Student: An arginine stands beside a patch of hydrophobic side chains on our target, a bacterial sulfur relay protein of the TusE/DsrC/DsvC family, and a 92-residue minibinder is modelled against that site.

The target sequence is: MANLGGKEVEVNEGGYVMHPEDWDKAVAGDLAKELGINLTDAHWKVVDYLREQHGQGIEMSIRKLGKSGIVDIKTLYELFPGGPLKYAAKIAGLHRPTSCV

The starting binder is: SKRYEDFIEFVGQYLREEIKEEGKSPSEISREFLRFVARELVKEEEPEEAIFEFLKVVEEIFKEAGGKPSEDAEEFKRIFYEILREVIKELQ

The two are predicted to dock like this:
Amino acid sequence: MANLGGKEVEVNEGGYVMHPEDWDKAVAGDLAKELGINLTDAHWKVVDYLREQHGQGIEMSIRKLGKSGIVDIKTLYELFPGGPLKYAAKIAGLHRPTSCV
Amino acid sequence: SKRYEDFIEFVGQYLREEIKEEGKSPSEISREFLRFVARELVKEEEPEEAIFEFLKVVEEIFKEAGGKPSEDAEEFKRIFYEILREVIKELQ
């Protein structure tokens, strides 16, 4: 359990939220703070996109994200440096991506 | 503990998807994307080593994709070195 968004949230060993329904924007804010990321409107577009895709059963993909029209690959790397997809997925309260990027 | 290793893994996965899944040839890869890669690699403390490691990953991707991997890797390198020269001129 971790204290995120002012409540106890079950997380796995890597700090990923175990139940996507426990997520809200306050939880996302605390996760981003742990990663040293200041969430802007551009960050939220990526986070919202990933949660929408997850709700549709669509796997996370760097290429799909880059072709989505919400962000290009350069901007994605700048928004979430060091691990763009994994950090965006973590902040979005989703599972760790298979590629670990 | 080199920062470029994470960067190369990230851009490598993108290229793997373009080449293996979409079947793109070296000339079909976005030059804007390759310019972004070149700019990031030349900023490294050891840019020659970072570039070498990036091109090694690219060679592996073409081998995984099959077809003519040696020819494709050589064409990619020619294109990338041309872009690299342009980027280096821009930074001077």

How do they fit together?

Tutor: That arginine is the target's Arg63, and the binder's Glu17, Glu18 and Glu22 gather around it. From the same first helix, Phe10 rests among the target's Ile62, Ile73, Leu76, Tyr77 and Pro84, flanked by binder residues Phe7, Gln13 and Tyr14. The second helix contributes Phe33 and Phe36. Every structure and binding effect we discuss is computed, not measured. We compare each mutant with the incumbent, the best design so far.

Student: What happens with E9D/E17H?

Tutor: Computed binding goes down. In the incumbent, Glu9 touches the target's Val101, while Glu17 hydrogen-bonds to Ser61 and the backbone of Arg63. Histidine may be unable to reproduce those bonds, but the mutant has no reliable placement, and the shorter aspartate could also matter.

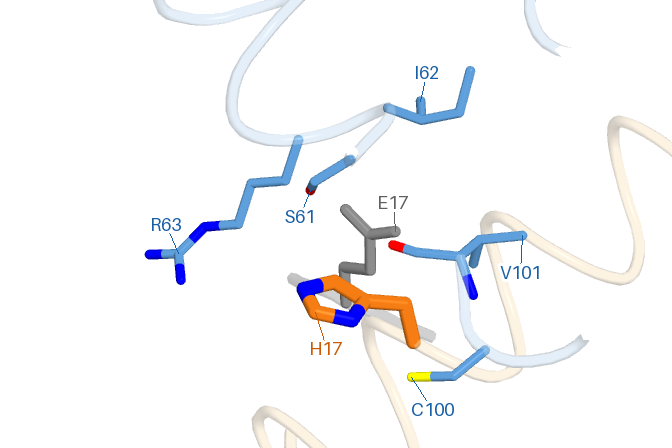
E17H is shown near the target's Ser61, Ile62 and Arg63, with the old side chain gray, the new one orange and target residues blue. Only one of the repeated predictions is pictured each time, with dashes for its possible hydrogen bonds; the discussion ignores those that don't recur across predictions.

Student: And Q13D/Y14H?

Tutor: That pair is predicted to be damaging. The binder's Gln13 lies against the target's Ile62 and Ser99, and Tyr14 against Ile62, Arg63 and Ile73. The new contacts are uncertain, though a negative charge and a smaller, polar ring plausibly make poor neighbours for isoleucines.

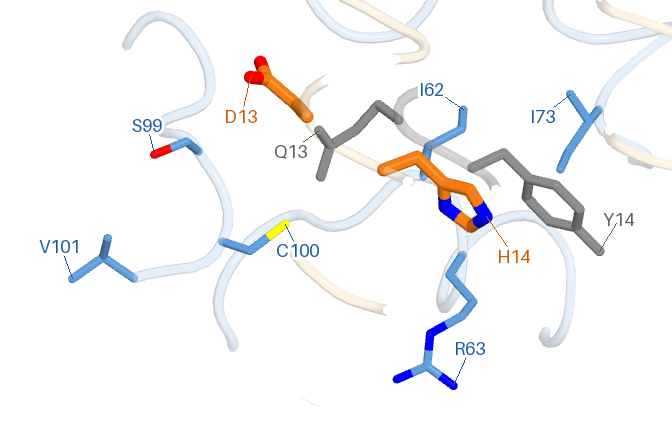
Q13D/Y14H appears with the target's Ile62, Arg63, Ile73 and Ser99.

Student: How does F10W/F36Y fare?

Tutor: It is predicted to destabilize the complex. The binder's Phe10 occupies the hydrophobic patch, and Phe36 leans on the target's Lys74 and Tyr77. Both replacements stay aromatic but add bulk and a polar group. Tryptophan might crowd the patch, although without a trustworthy pose neither edit can be singled out.

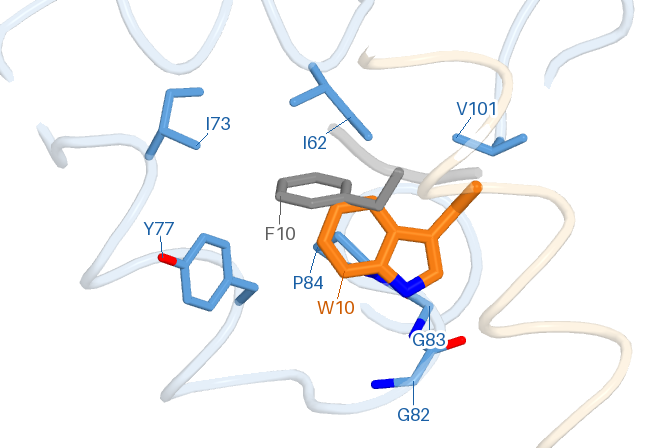
F10W is drawn among the target's Ile62, Ile73, Tyr77 and Pro84.

Student: What about E18N/F36M?

Tutor: Computed binding falls, and no clear docking emerges. Asparagine lacks the charge for Glu18's salt bridge to the target's Arg63, and methionine lacks the flat face that Phe36 offers Lys74 and Tyr77. Either loss could be responsible.

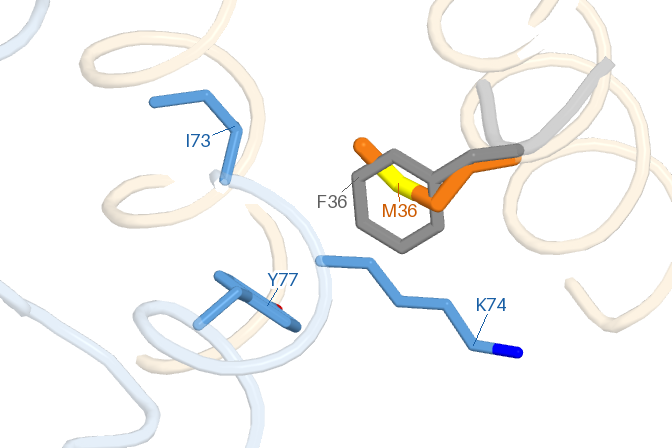
F36M is overlaid on the earlier design's pose, beside the target's Ile73, Lys74 and Tyr77.

Student: What does F7I/F10R do?

Tutor: It is predicted to be damaging, so the starting design remains the incumbent. The edits remove Phe7's ring from the target's Tyr77 and Phe10's from the hydrophobic patch. The mutant's placement is unresolved, but burying a charged arginine there would probably be costly.

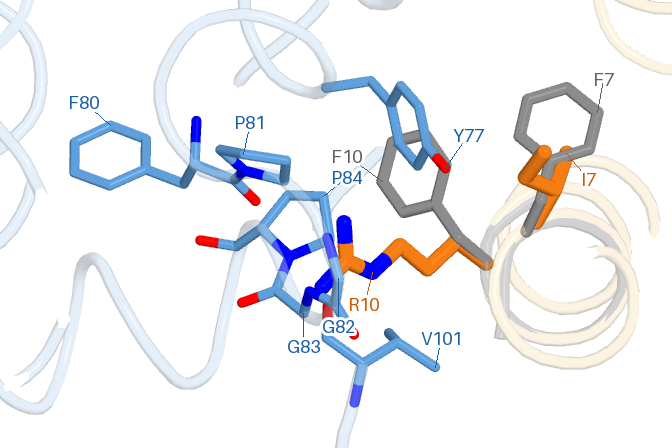
F7I/F10R is superimposed on the earlier design's pose, near the target's Tyr77, Phe80 and Pro84.

Student: And F36W/L91R?

Tutor: Computed binding goes up sharply, and this mutant becomes the incumbent. Trp36 meets the target's Lys74 and Tyr77 just as phenylalanine does, and its broader ring may cover them better. A close approach between like charges, binder Lys24 and target Lys67, also disappears. Position 91, in the binder's fourth helix, has no lasting target contact before or after. That makes tryptophan the likelier cause, but no mutant separates the edits.

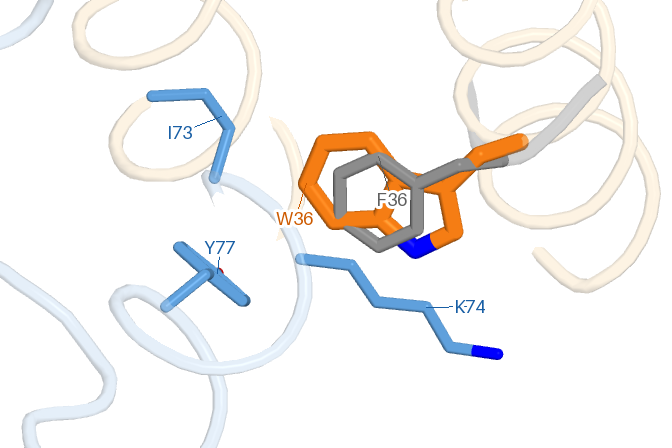
F36W is shown with the target's Ile73, Lys74 and Tyr77.

Student: On that background, what comes of F10T/E22S?

Tutor: It is predicted to be severely damaging. Threonine reaches only the target's Pro84, giving up Phe10's contacts with Ile62, Ile73, Leu76 and Tyr77. Ser22 hydrogen-bonds to the target's Arg63 in place of Glu22's salt bridge. The binder's Glu18 gains a salt bridge to target Lys67, but binder Lys24 again approaches that same lysine. Lost hydrophobic contact probably accounts for much of the drop.

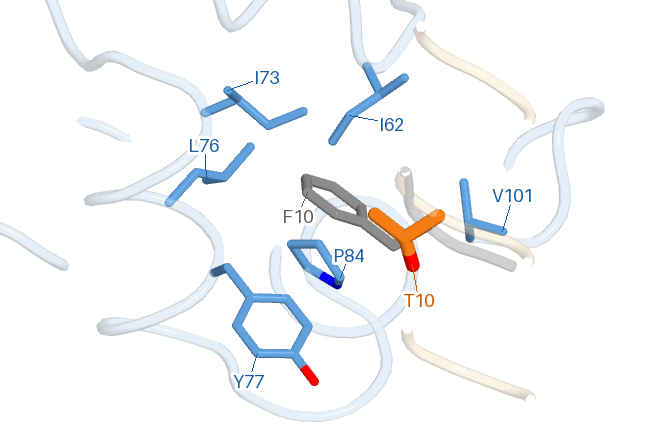
F10T appears among the target's Ile62, Ile73, Leu76, Tyr77 and Pro84.

Student: How about F10L/E18W?

Tutor: Computed binding drops steeply, with no dependable pose. Leucine is hydrophobic but may fill the patch less fully than Phe10, while tryptophan cannot keep Glu18's salt bridge to the target's Arg63.

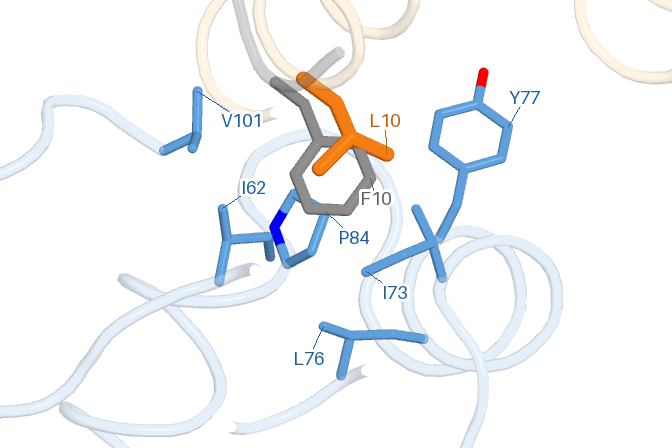
F10L is drawn with the target's Ile62, Ile73, Leu76, Tyr77 and Pro84.

Student: What is the effect of R3S/Q13K?

Tutor: It is predicted to destabilize the complex greatly. Binder position 3 makes no persistent contact either way. In the incumbent, Gln13 touches the target's Ile62, Ser99 and Val101, and lysine keeps Ser99 and Val101 but loses Ile62. A charged tip may suit this partly hydrophobic spot less than a neutral amide.

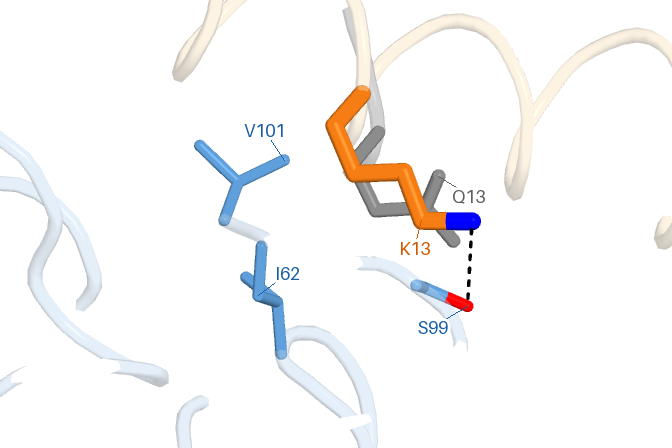
Q13K is shown beside the target's Ile62, Ser99 and Val101.

Student: And E5R/I8L?

Tutor: This pair is predicted to be advantageous and is carried forward. Neither position, both in the binder's first helix, holds a steady contact with the target before or after, and binder Glu9 actually loses touch with target Val101. The contacts don't explain the gain. Leucine generally favors helices more than isoleucine does, but its role here is a guess.

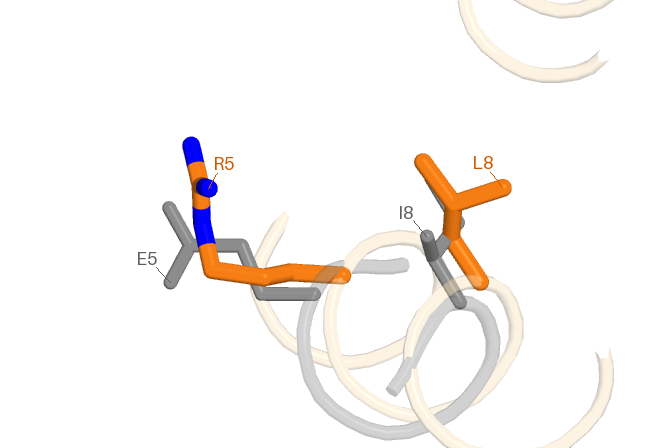
E5R/I8L is shown on the binder, with no target residue near enough to draw.

Student: Where does F7Y/F10R lead?

Tutor: Computed binding goes down a long way. Tyrosine preserves a ring where Phe7 meets the target's Tyr77, but arginine again replaces the ring in the hydrophobic patch. I suspect the arginine, though there is no credible bound arrangement to inspect.

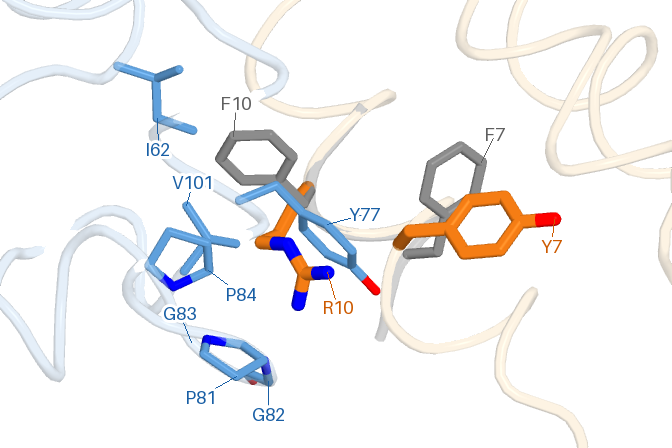
F7Y/F10R is laid over the earlier design's pose, with the target's Ile62, Tyr77 and Pro84.

Student: And F7Y/F10M?

Tutor: It too is predicted to be strongly damaging, and its contacts are undetermined. Methionine is uncharged and flexible, so the patch may need Phe10's shape as well as its hydrophobicity. However, this mutant shares F7Y with the previous one, and the added hydroxyl could hurt in both.

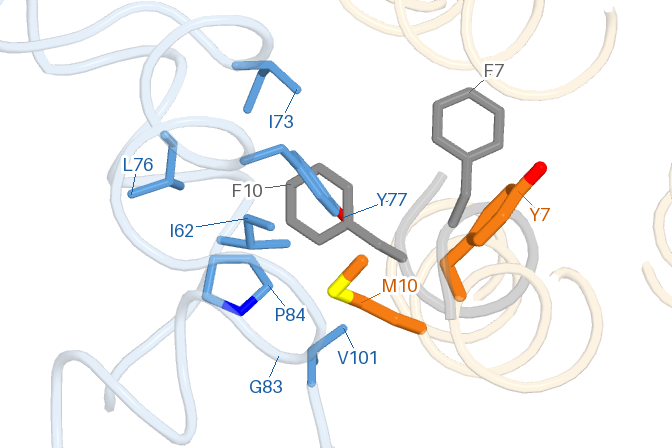
F7Y/F10M appears with the target's Ile62, Ile73, Leu76, Tyr77 and Pro84.

Student: What happens with Y14W/E17Y?

Tutor: Computed binding falls sharply. Trp14 keeps the target's Arg63 and Ile73 but trades Ile62 for Gly66. Tyr17 lies along Arg63 and Lys67, without the hydrogen bonds that the incumbent's Glu17 makes to the backbone of Ile62 and Arg63. The binder's Glu9 and Phe10 now reach target Val101, while its Gln13 leaves Ser99 and Val101 and its Glu22 stops packing against Arg63. The larger rings seem to shift the whole helix.

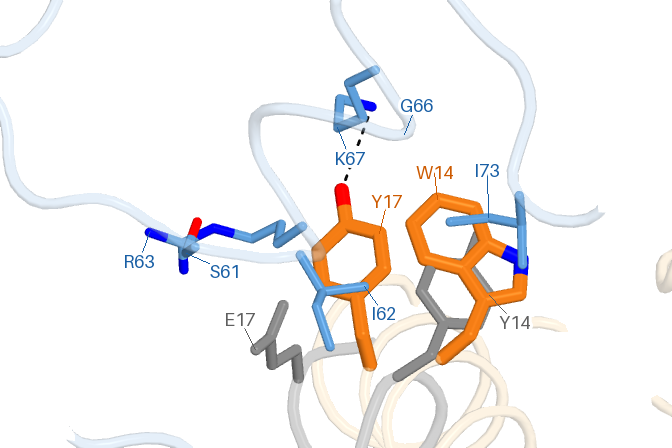
Y14W/E17Y is drawn near the target's Ile62, Arg63, Gly66, Lys67 and Ile73.

Student: How does Q13E/S25K compare?

Tutor: It is predicted to destabilize the complex. Glu13 retains the target's Ile62 and Val101 but loses Ser99, and binder Glu17 loses its bond to the Ile62 backbone. Position 25, in a binder loop, has no stable target contact in either form. Since glutamate is shaped much like glutamine, its charge is a reasonable suspect.

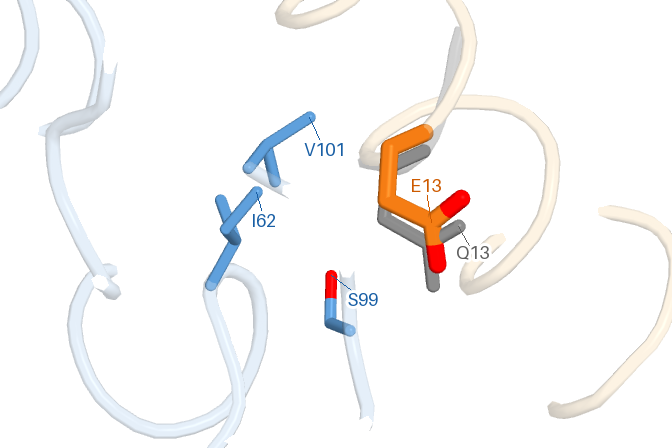
Q13E is shown next to the target's Ile62, Ser99 and Val101.

Student: What about K24Q/Y81L?

Tutor: It is predicted to stabilize the complex, and it becomes the incumbent. The binder's Lys24 has no regular target contact at this stage, and Gln24 only grazes the target's Arg63. Position 81, in the fourth helix, stays out of steady contact, and binder Asp6 parts from target Gly82. Removing a positive charge near Arg63 and Lys67 may help, but the contacts offer little explanation.

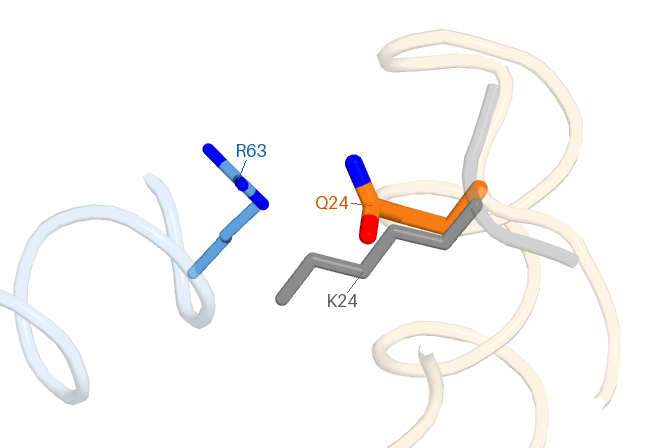
K24Q appears with the target's Arg63.

Student: And Q13K/Y14M?

Tutor: That mutant is predicted to be very damaging and cannot be placed with confidence. The binder's Gln13 and Tyr14 both cover the target's Ile62, with the tyrosine also spanning Arg63 and Ile73. Lysine may again let go of Ile62, and methionine offers no ring to lay against the arginine.

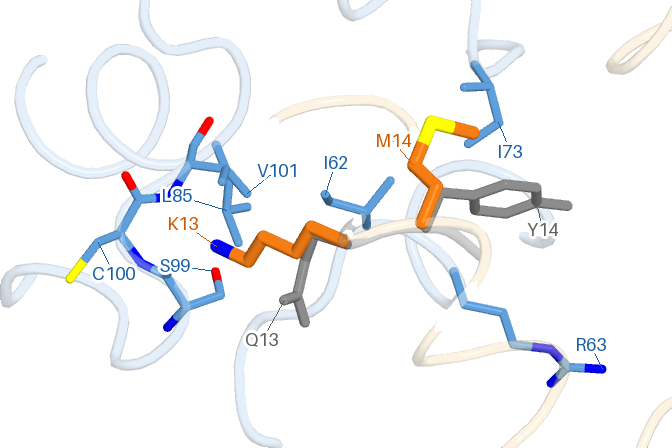
Q13K/Y14M is overlaid on the earlier design's pose, near the target's Ile62, Arg63, Ile73 and Ser99.

Student: What does Q13L/E17Q give?

Tutor: A large fall in computed binding. Leu13 touches the target's Ile62 and Cys100, abandoning Ser99 and Val101. Gln17 still hydrogen-bonds to the backbone of Arg63 but not to that of Ile62, and binder Tyr14 also loses Ile62. A carboxylate can accept hydrogen bonds on both oxygens, which may be why an amide is an incomplete substitute here.

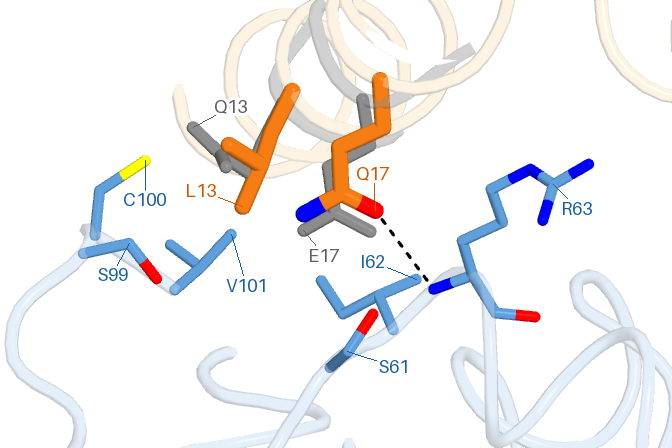
Q13L/E17Q is drawn with the target's Ile62, Arg63, Ser99, Cys100 and Val101.

Student: And E17D/E22R?

Tutor: It is predicted to destabilize the complex severely. Asp17 only brushes the target's Ser61 and Arg63, apparently too short for Glu17's backbone bonds. Arg22 still lies against Arg63, but like charges now meet where Glu22 forms a salt bridge. Binder Asp6 regains target Gly82, and binder Glu32 no longer sits close to target Asp72, evidently without making up the difference.

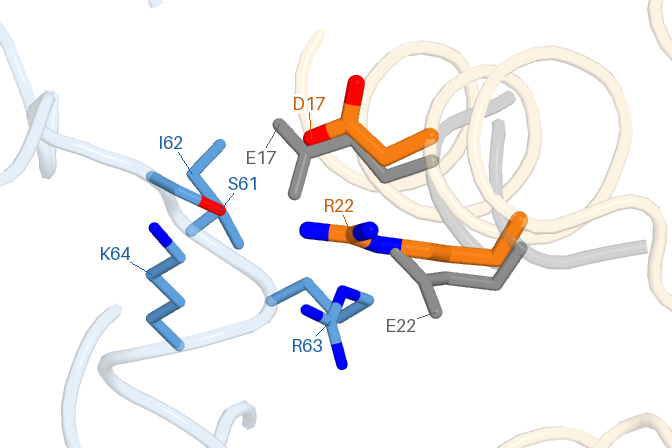
E17D/E22R is shown beside the target's Ser61, Ile62, Arg63 and Lys64.

Student: Which design comes out best overall?

Tutor: The one carrying E5R/I8L/K24Q/F36W/Y81L/L91R. Its computed binding is far above the starting design's, and its interface is confidently predicted.

Its sequence is: SKRYRDFLEFVGQYLREEIKEEGQSPSEISREFLRWVARELVKEEEPEEAIFEFLKVVEEIFKEAGGKPSEDAEEFKRIFLEILREVIKERQ

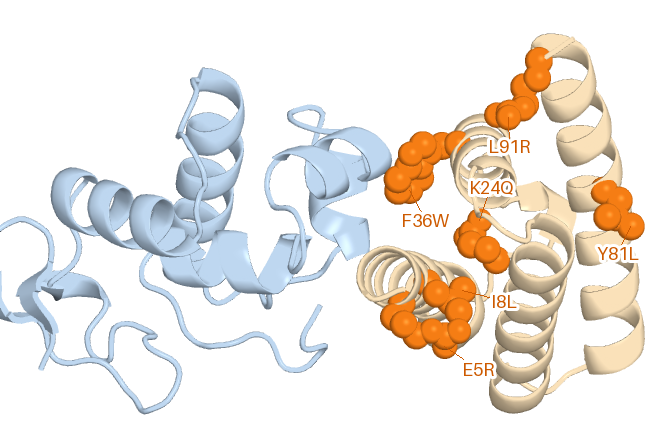
The whole final complex is shown with the target pale blue, the binder pale orange and the side chains that differ from the start as orange spheres.

Student: So what does this target want from a binder?

Tutor: The predictions favor aromatic rings over the hydrophobic patch and acidic side chains around Arg63. On the binder, that means phenylalanine at position 10, supported by Phe7 against the target's Tyr77, Tyr14 across Ile62, Arg63 and Ile73, and Phe33 against Ile73. Tryptophan at binder position 36, over the target's Lys74 and Tyr77, accompanies the largest predicted gain.

They also favor a full-length glutamate at binder position 17 to reach the backbone of the target's Ile62 and Arg63, glutamates at 18 and 22 to pair with that arginine, and a neutral glutamine at 13 against Ile62, Ser99 and Val101. Positions outside the interface can matter too, for reasons the contacts don't reveal.

Because the edits come in pairs, each preference is an inference. With that caution, the predictions favor avoiding smaller, larger or charged replacements for the binder's Phe10, a charge at position 13, a shortened or neutral side chain at 17, and positive charge facing the target's Arg63.